# Design review: a minibinder for a plant tetratricopeptide-like helical domain

## The starting design

The target was a protein of the tetratricopeptide-like helical domain superfamily from flowering plants (Mesangiospermae), possibly a single domain of it.

Target sequence: MIGVTSKQNQAIEEEEDGSDLMKQATEAVDDLYRIRDTYFPSDANDKINKLQSQSQIALNLLDSVPPEERKLATQRATYEYLRGKILDVFPEYSKKAEDHLSKAVKLNPSLADAWLCLGNCIWKKGDLPATRNCFTLALSKGPNKRILSQLSMLERRMAQGKKHYLLSKMPFSSLRFG

Starting binder: MEDLSSLDLDYEKDEKGNVYLEIDGDVFRFERHSGSIRLIAEDPTEENLDIAREFLYFFDVFGIL

Backbone model:
Amino acid sequence: MIGVTSKQNQAIEEEEDGSDLMKQATEAVDDLYRIRDTYFPSDANDKINKLQSQSQIALNLLDSVPPEERKLATQRATYEYLRGKILDVFPEYSKKAEDHLSKAVKLNPSLADAWLCLGNCIWKKGDLPATRNCFTLALSKGPNKRILSQLSMLERRMAQGKKHYLLSKMPFSSLRFG
Amino acid sequence: MEDLSSLDLDYEKDEKGNVYLEIDGDVFRFERHSGSIRLIAEDPTEENLDIAREFLYFFDVFGIL
């Protein structure tokens, strides 16, 4: 007689290296945002569809990270940051993205990229003072030209009721960059 | 590190809706053509080009471009 016995599942886990999966998820998020920033097809639906498929790849990688690899506050912060960043890739404001990014900065206030991403998310709902606070906190973690550039753009947007200069008077031919 | 006041960044919009962005001496022009967007620049640094690409997205999303 041959019986089937189930083995106890403590101590012996499926071999998913959480560090490798988190790294793969980070790379997938980087690829997702590279597409956002470089892919401008004639049909805007093609861009949205591409972003949707690439965001699902990144989410699947994050969902594969075992809970045991998210025990430390810094690990949980990175997980929440990546999830929020994926959800924020689209043009529309996402409350879910904001919730994840807010948790990320609460878990790790030193994570400048999460503050920057949270600020970008909040900007979509029009809360410019809160956006500025996020960018200022991101920049306070160290000099960063990218973050400074975002803050400078926001400050210009907040002053936009004072349109004092238009480059429309510069001839197009004198501005040919090539 | 770098002083905040050392960043030379500004943008302006012309009457045709084109956006001009300057980052530390590198000038970028953004044009919308029938649903696509062109980014035109001459020999920018890689760092400034990457920043300009992110501004391209924000100009598009916030209706500046």

None of these binders was made or assayed, so every structure and binding effect below is a prediction.

The 65-residue binder docked mainly through its helix and its N-terminal loop and strand. From the helix, F55 and F59 met target M153, F58 met target N120 and Q150, and F62 met target W123 and K124, while Y57 reached target R36. Nearer the N-terminus, L7 and L9 lay against target S149, and Y11 against target M153 and R156. Binder D10, D24 and E54 formed salt bridges with target R156, K145 and R146, respectively.

The starting design served as the first lead, and each variant was built on the current lead and compared with it.

## The helix and its neighbouring loops

With A41→L and Y57→M, predicted affinity fell sharply. Binder A41, in a loop, had no stable contact with the target, whereas Y57 had rested on target R36 and hydrogen-bonded to the target backbone at V89 and F90. The variant could not be placed reliably. Methionine lacks tyrosine's ring and hydroxyl, a plausible cost, though the loop swap may have contributed.

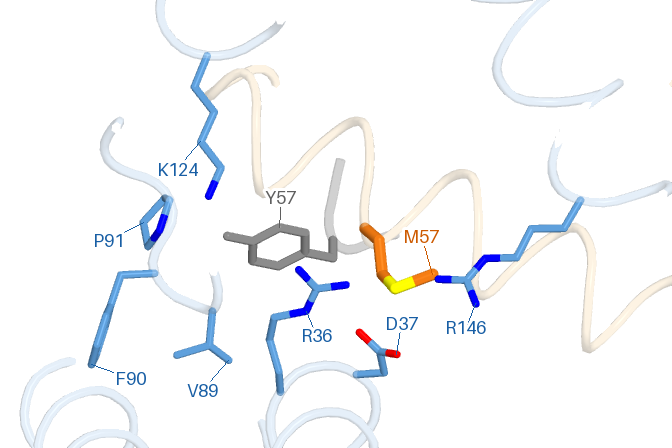
Y57→M near target R36, V89 and F90, with the old side chain in gray, the new one in orange and target residues in blue. These views use one predicted model apiece and draw its polar contacts as dashes; the discussion ignores those that don't recur across predictions.

E42→Q with E47→D left predicted binding about the same, and the lead was unchanged. Binder position 42 had no lasting contact in either form. E47 had touched target K145 and the shorter aspartate no longer did so consistently, suggesting that this contact was dispensable.

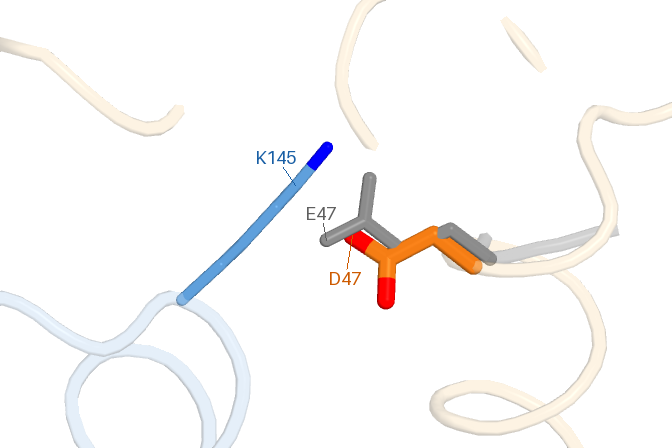
E47→D beside target K145.

A variant carrying A41→V and E47→W underperformed in silico. It gave no dependable pose, so the new contacts were unknown. Tryptophan put a bulky ring where an acid had met target K145, and valine enlarged a loop residue with no steady part in the interface. Either could have been responsible.

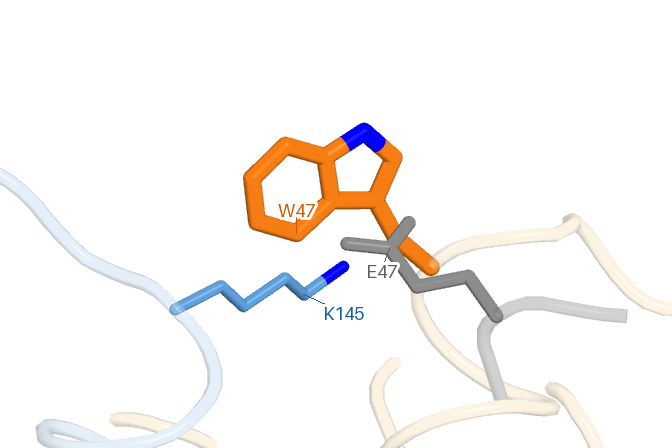
E47→W beside target K145.

M1→F and E2→K together made a poorer predicted binder. Binder M1 had made no regular contact and E2 had only grazed target P143. The variant's placement was uncertain, and such faint original contacts did not explain the decline.

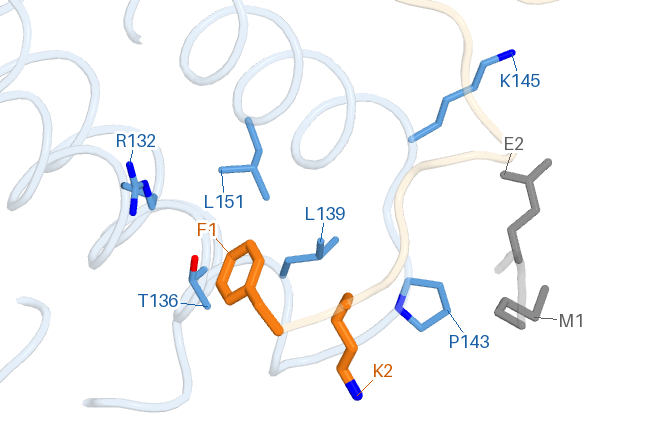
M1→F and E2→K laid onto the earlier design's pose, near target L139, P143 and K145.

The pair E42→D and E47→K was predicted to bind worse, again without a trustworthy pose. The second swap put a positive charge where the binder had touched target K145. Repulsion was a reasonable inference, although the swap at 42 was not separated from it.

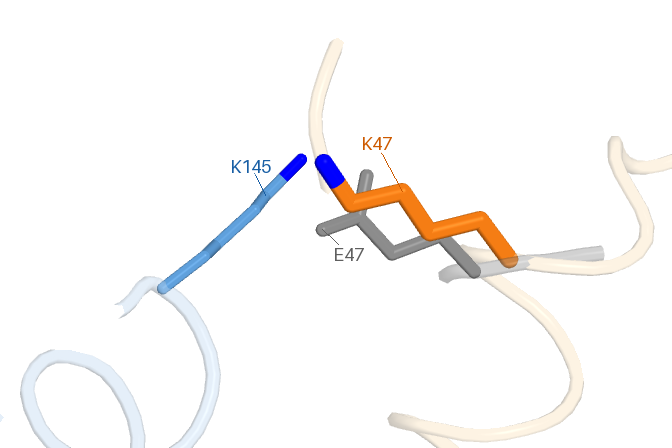
E47→K laid onto the earlier design's pose, beside target K145.

## The first strand and the helix face

Y11→S combined with N48→V was inferior by the score. Binder Y11 had covered target M153 and R156, with a backbone hydrogen bond to the latter, and N48 had hydrogen-bonded to target K145. No reliable complex emerged. Serine offers little surface for packing and valine's side chain cannot hydrogen-bond, so both swaps were plausible causes.

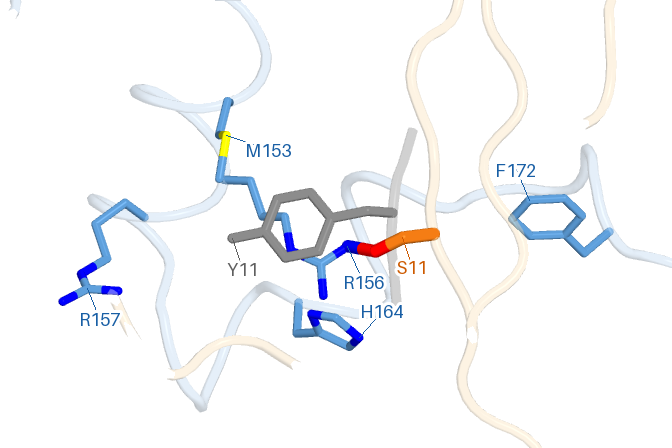
Y11→S near target M153, R156 and R157.

Predicted affinity fell with E54→D and F58→Q. Binder E54 had paired with target R146 while sitting close to the like-charged target D37, and F58 had lain against target N120 and Q150. The variant's docking was unresolved. Aspartate kept the charge with less reach, while glutamine gave up a broad nonpolar ring, arguably the greater change.

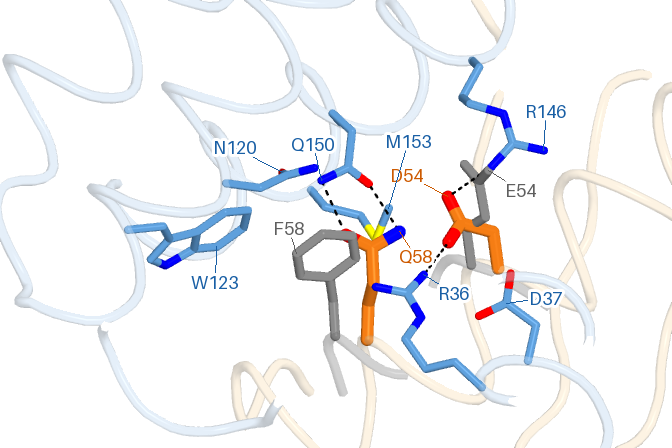
E54→D and F58→Q among target D37, N120, R146 and Q150.

L9→M with Y11→W was predicted to bind better and became the current lead. M9 touched target S149 as leucine had. W11 kept the packing and backbone hydrogen bond with target R156 but no longer met M153, and the binder shifted its pose. A larger ring can suit arginine's flat guanidinium group, but the contacts showed no clear gain, and neither swap could be credited alone.

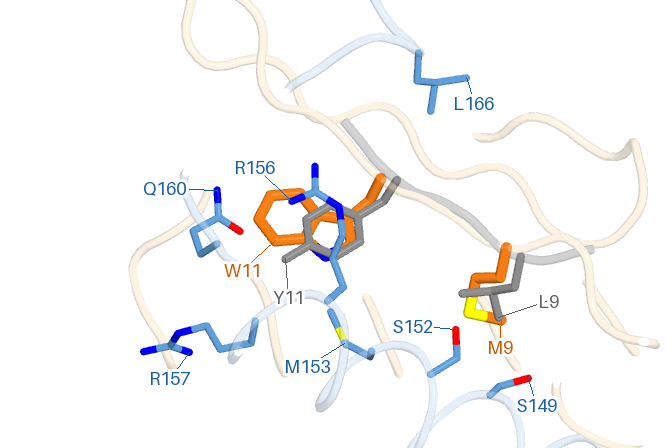
L9→M and Y11→W near target S149, M153 and R156.

## The far end of the helix and the C-terminus

The variant with D60→E and F62→M underperformed the new lead in silico and was set aside. The pose moved, yet binder position 60 still touched target F40 and position 62 still touched target W123. The partners alone thus gave no explanation, though a flexible methionine may fit against tryptophan less well than a phenyl ring does.

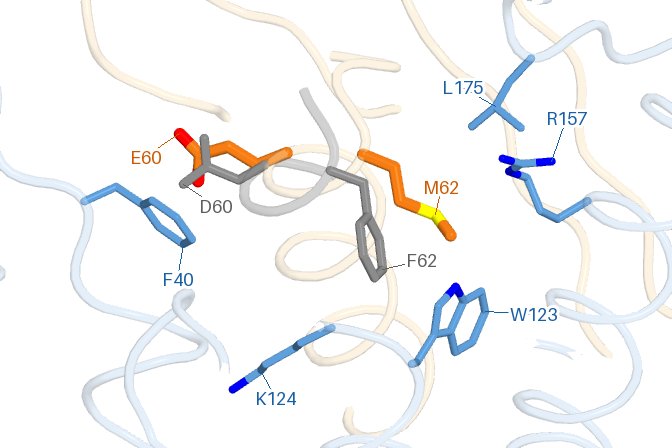
D60→E and F62→M near target F40, W123 and K124.

R29→I and Y57→W made no appreciable difference to predicted affinity and were not kept. Binder R29 had lain against target F177 and hydrogen-bonded to its backbone, and isoleucine did neither. W57 retained tyrosine's contact with target R36 and extended to F90 and P91. A loss and a gain may have cancelled, or both may have been minor.

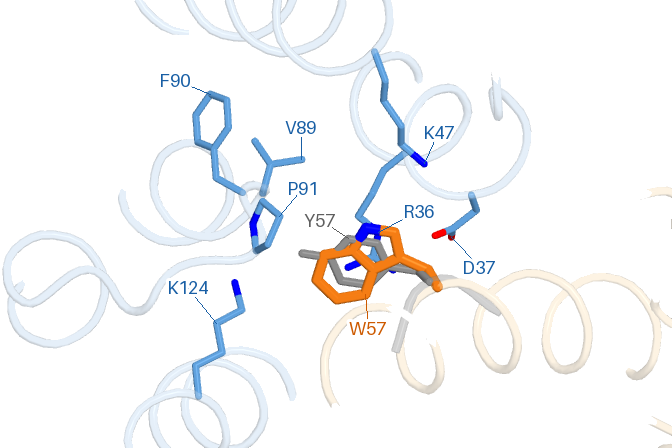
Y57→W near target R36, F90 and P91.

The single swap L65→R gave a far better predicted binder, which took over as the current lead. The terminal leucine had made no persistent contact, and arginine only brushed target R156 and Q160. The wider change was a shift in pose. Binder M9 and W11 gained target M153 and F58 gained target W123, while F55 left target S149, F59 left M153 and D60 left F40. The benefit probably came from this reseating, since the arginine's own contacts hardly accounted for it.

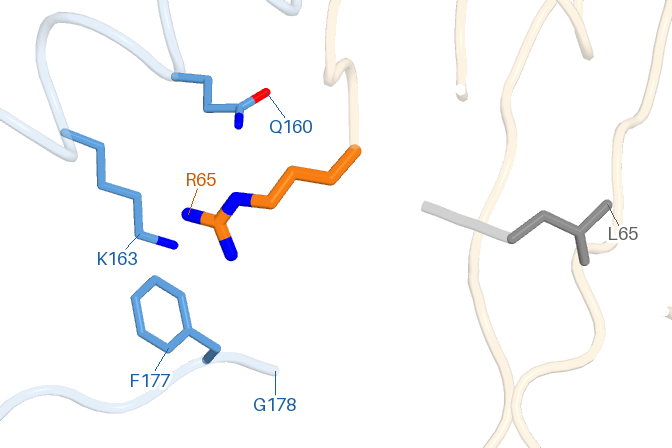
L65→R near target Q160, K163 and F177, with the old binder laid onto the new pose.

## The aromatic side chains

Y57→E, on its own, was predicted to bind far worse. Glutamate stayed against target R36 and even formed a salt bridge with it, while the pose shifted. The ion pair evidently could not replace the ring, perhaps because burying an acid is costly and target D37 lay nearby. Taken with the methionine and tryptophan variants, this pointed to a preference for an aromatic residue at binder position 57.

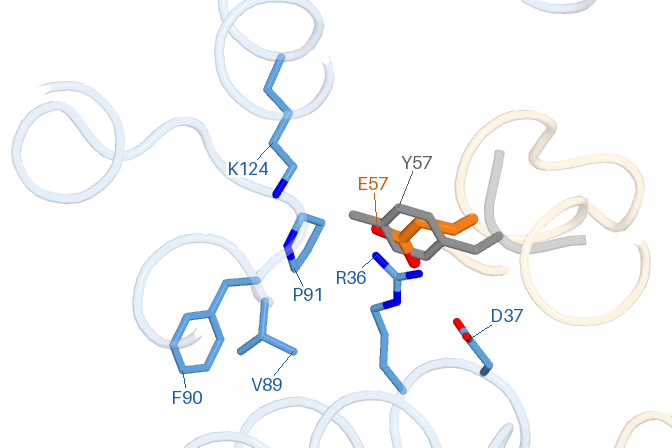
Y57→E beside target R36, D37 and F90.

W11→K with F62→V was markedly inferior by the score. Binder W11 had covered target M153 and R156, but lysine held neither, possibly repelled by the arginine. V62 kept target W123, lost K124 and made a backbone hydrogen bond to R157. In the altered pose, binder L7 came away from target K145, L148 and S149. New contacts from binder V19, E47 and F55 to target R156, K145 and S149, respectively, did not compensate.

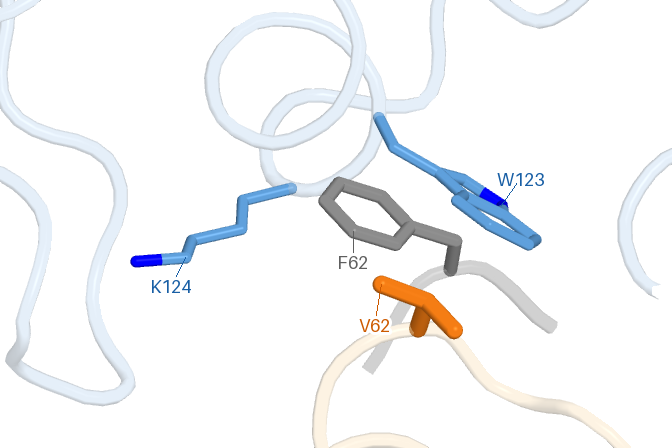
F62→V beside target W123 and K124, with the old binder laid onto the new pose.

F55→R alone caused a steep fall in predicted affinity. Arginine still touched target M153, as phenylalanine had, but brought its positive charge close to target R156. As the binder moved, L7 lost target K145 and S149 and M9 lost target M153, although E47 gained a salt bridge to target K145. Charge repulsion and the loss of a nonpolar ring were the likely causes.

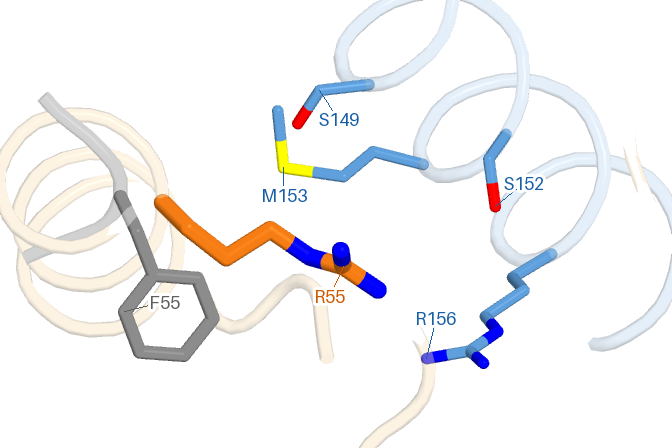
F55→R near target S149, M153 and R156.

## The rim of the interface

L4→P with V61→T outperformed the current lead in silico and replaced it. Binder L4 had by then been touching target L151, whereas proline made no steady contact. T61 sat against target P91 just as valine had. The contacts did not explain the improvement. Proline may have restrained the loop, or threonine may have suited a partly exposed site, but the two swaps were not tried separately.

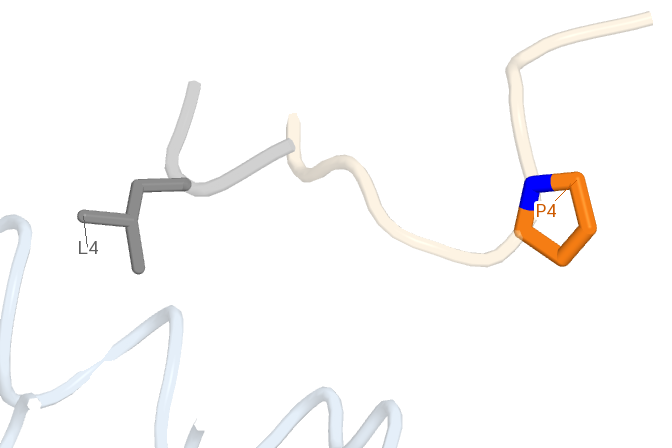
L4→P, with the old binder laid onto the new pose and no target residue close enough to be drawn.

With S36→T, predicted binding was essentially unchanged, and the swap was not adopted. This binder strand residue went from skimming target F40 to resting on target S42, apparently an even trade at the edge of the site.

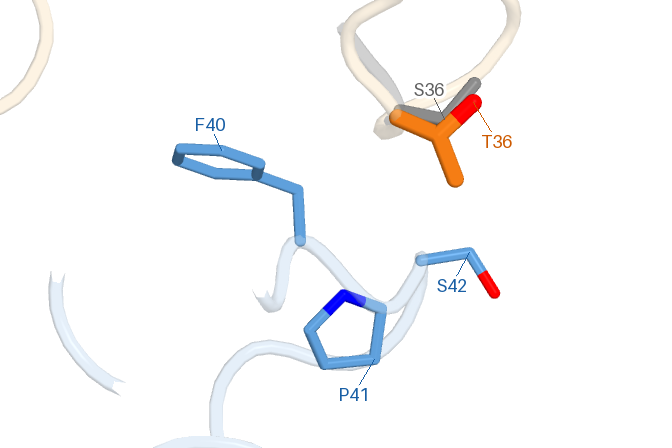
S36→T near target F40, P41 and S42.

R53→H and E54→T scored about level with the current lead, which stayed in place. Binder H53 touched target T38 as arginine had. E54 had formed salt bridges with target R36 and R146, whereas T54 hydrogen-bonded to target D37 instead. Relief from the nearby like charge, together with the new bond, may have offset the lost ion pairs.

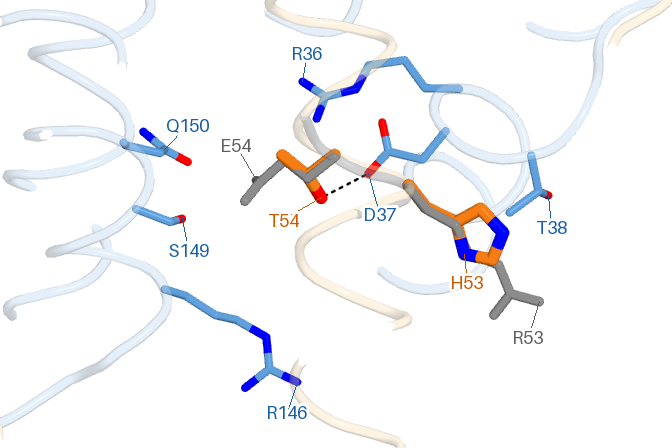
R53→H and E54→T near target R36, D37, T38 and R146.

S6→T with E54→T was neither a better nor a poorer predicted binder and was not carried forward. Binder position 6 made only glancing contact with target L148 before and after. T54 gave up the salt bridges and hydrogen-bonded to both target D37 and R146. This tolerance hinted that F58→Q had caused the earlier decline alongside E54→D, though aspartate was never tried alone.

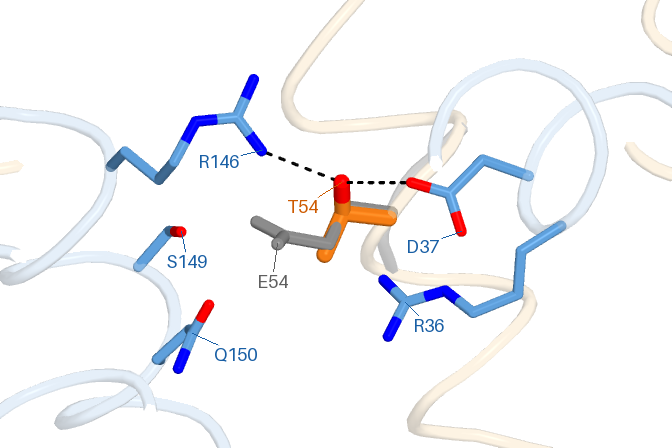
E54→T near target R36, D37 and R146.

## The final design

The best design overall carried L4→P, L9→M, Y11→W, V61→T and L65→R. It was predicted to bind far better than the starting design, with a confidently modelled interface.

Final binder: MEDPSSLDMDWEKDEKGNVYLEIDGDVFRFERHSGSIRLIAEDPTEENLDIAREFLYFFDTFGIR

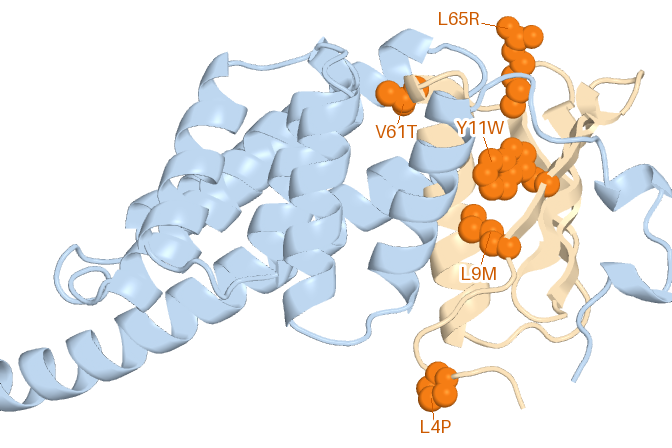
The whole final complex, with the target in pale blue, the binder in pale orange and the side chains that differ from the start as orange spheres.

## What this target wants

The predictions favored nonpolar and aromatic cover around target M153 and W123. In the final model, binder M9, W11, F55, F58 and I64 gathered on M153, while F58, F62 and I64 met W123. Binder Y57 lay on target R36, L56 and I37 touched target F40, and L7 rested along target K145, L148 and S149.

The firmest evidence, from single swaps, favored phenylalanine over arginine at binder position 55, tyrosine over glutamate at 57 and arginine over leucine at 65, the last probably through its effect on the pose. Paired swaps also supported rings at 11, 58 and 62, and suggested that tryptophan was acceptable at 57. M9 and W11 were favored as a pair, as were P4 and T61.

Around this core, binder D10 and D24 paired with target R156 and K145, and N48 hydrogen-bonded to K145, though none was tested alone. Other polar positions were more forgiving, with threonine tolerated at binder 36 and 54 and aspartate at 47.

The predictions argued against exchanging an interface ring for a small or charged side chain, even when that created a salt bridge. They also disfavored positive charge at binder 55 and, less certainly, at 11 and 47, all of which faced basic target residues. Tryptophan at 47 and larger residues at 41 appeared only in poorer predicted binders, always alongside another swap.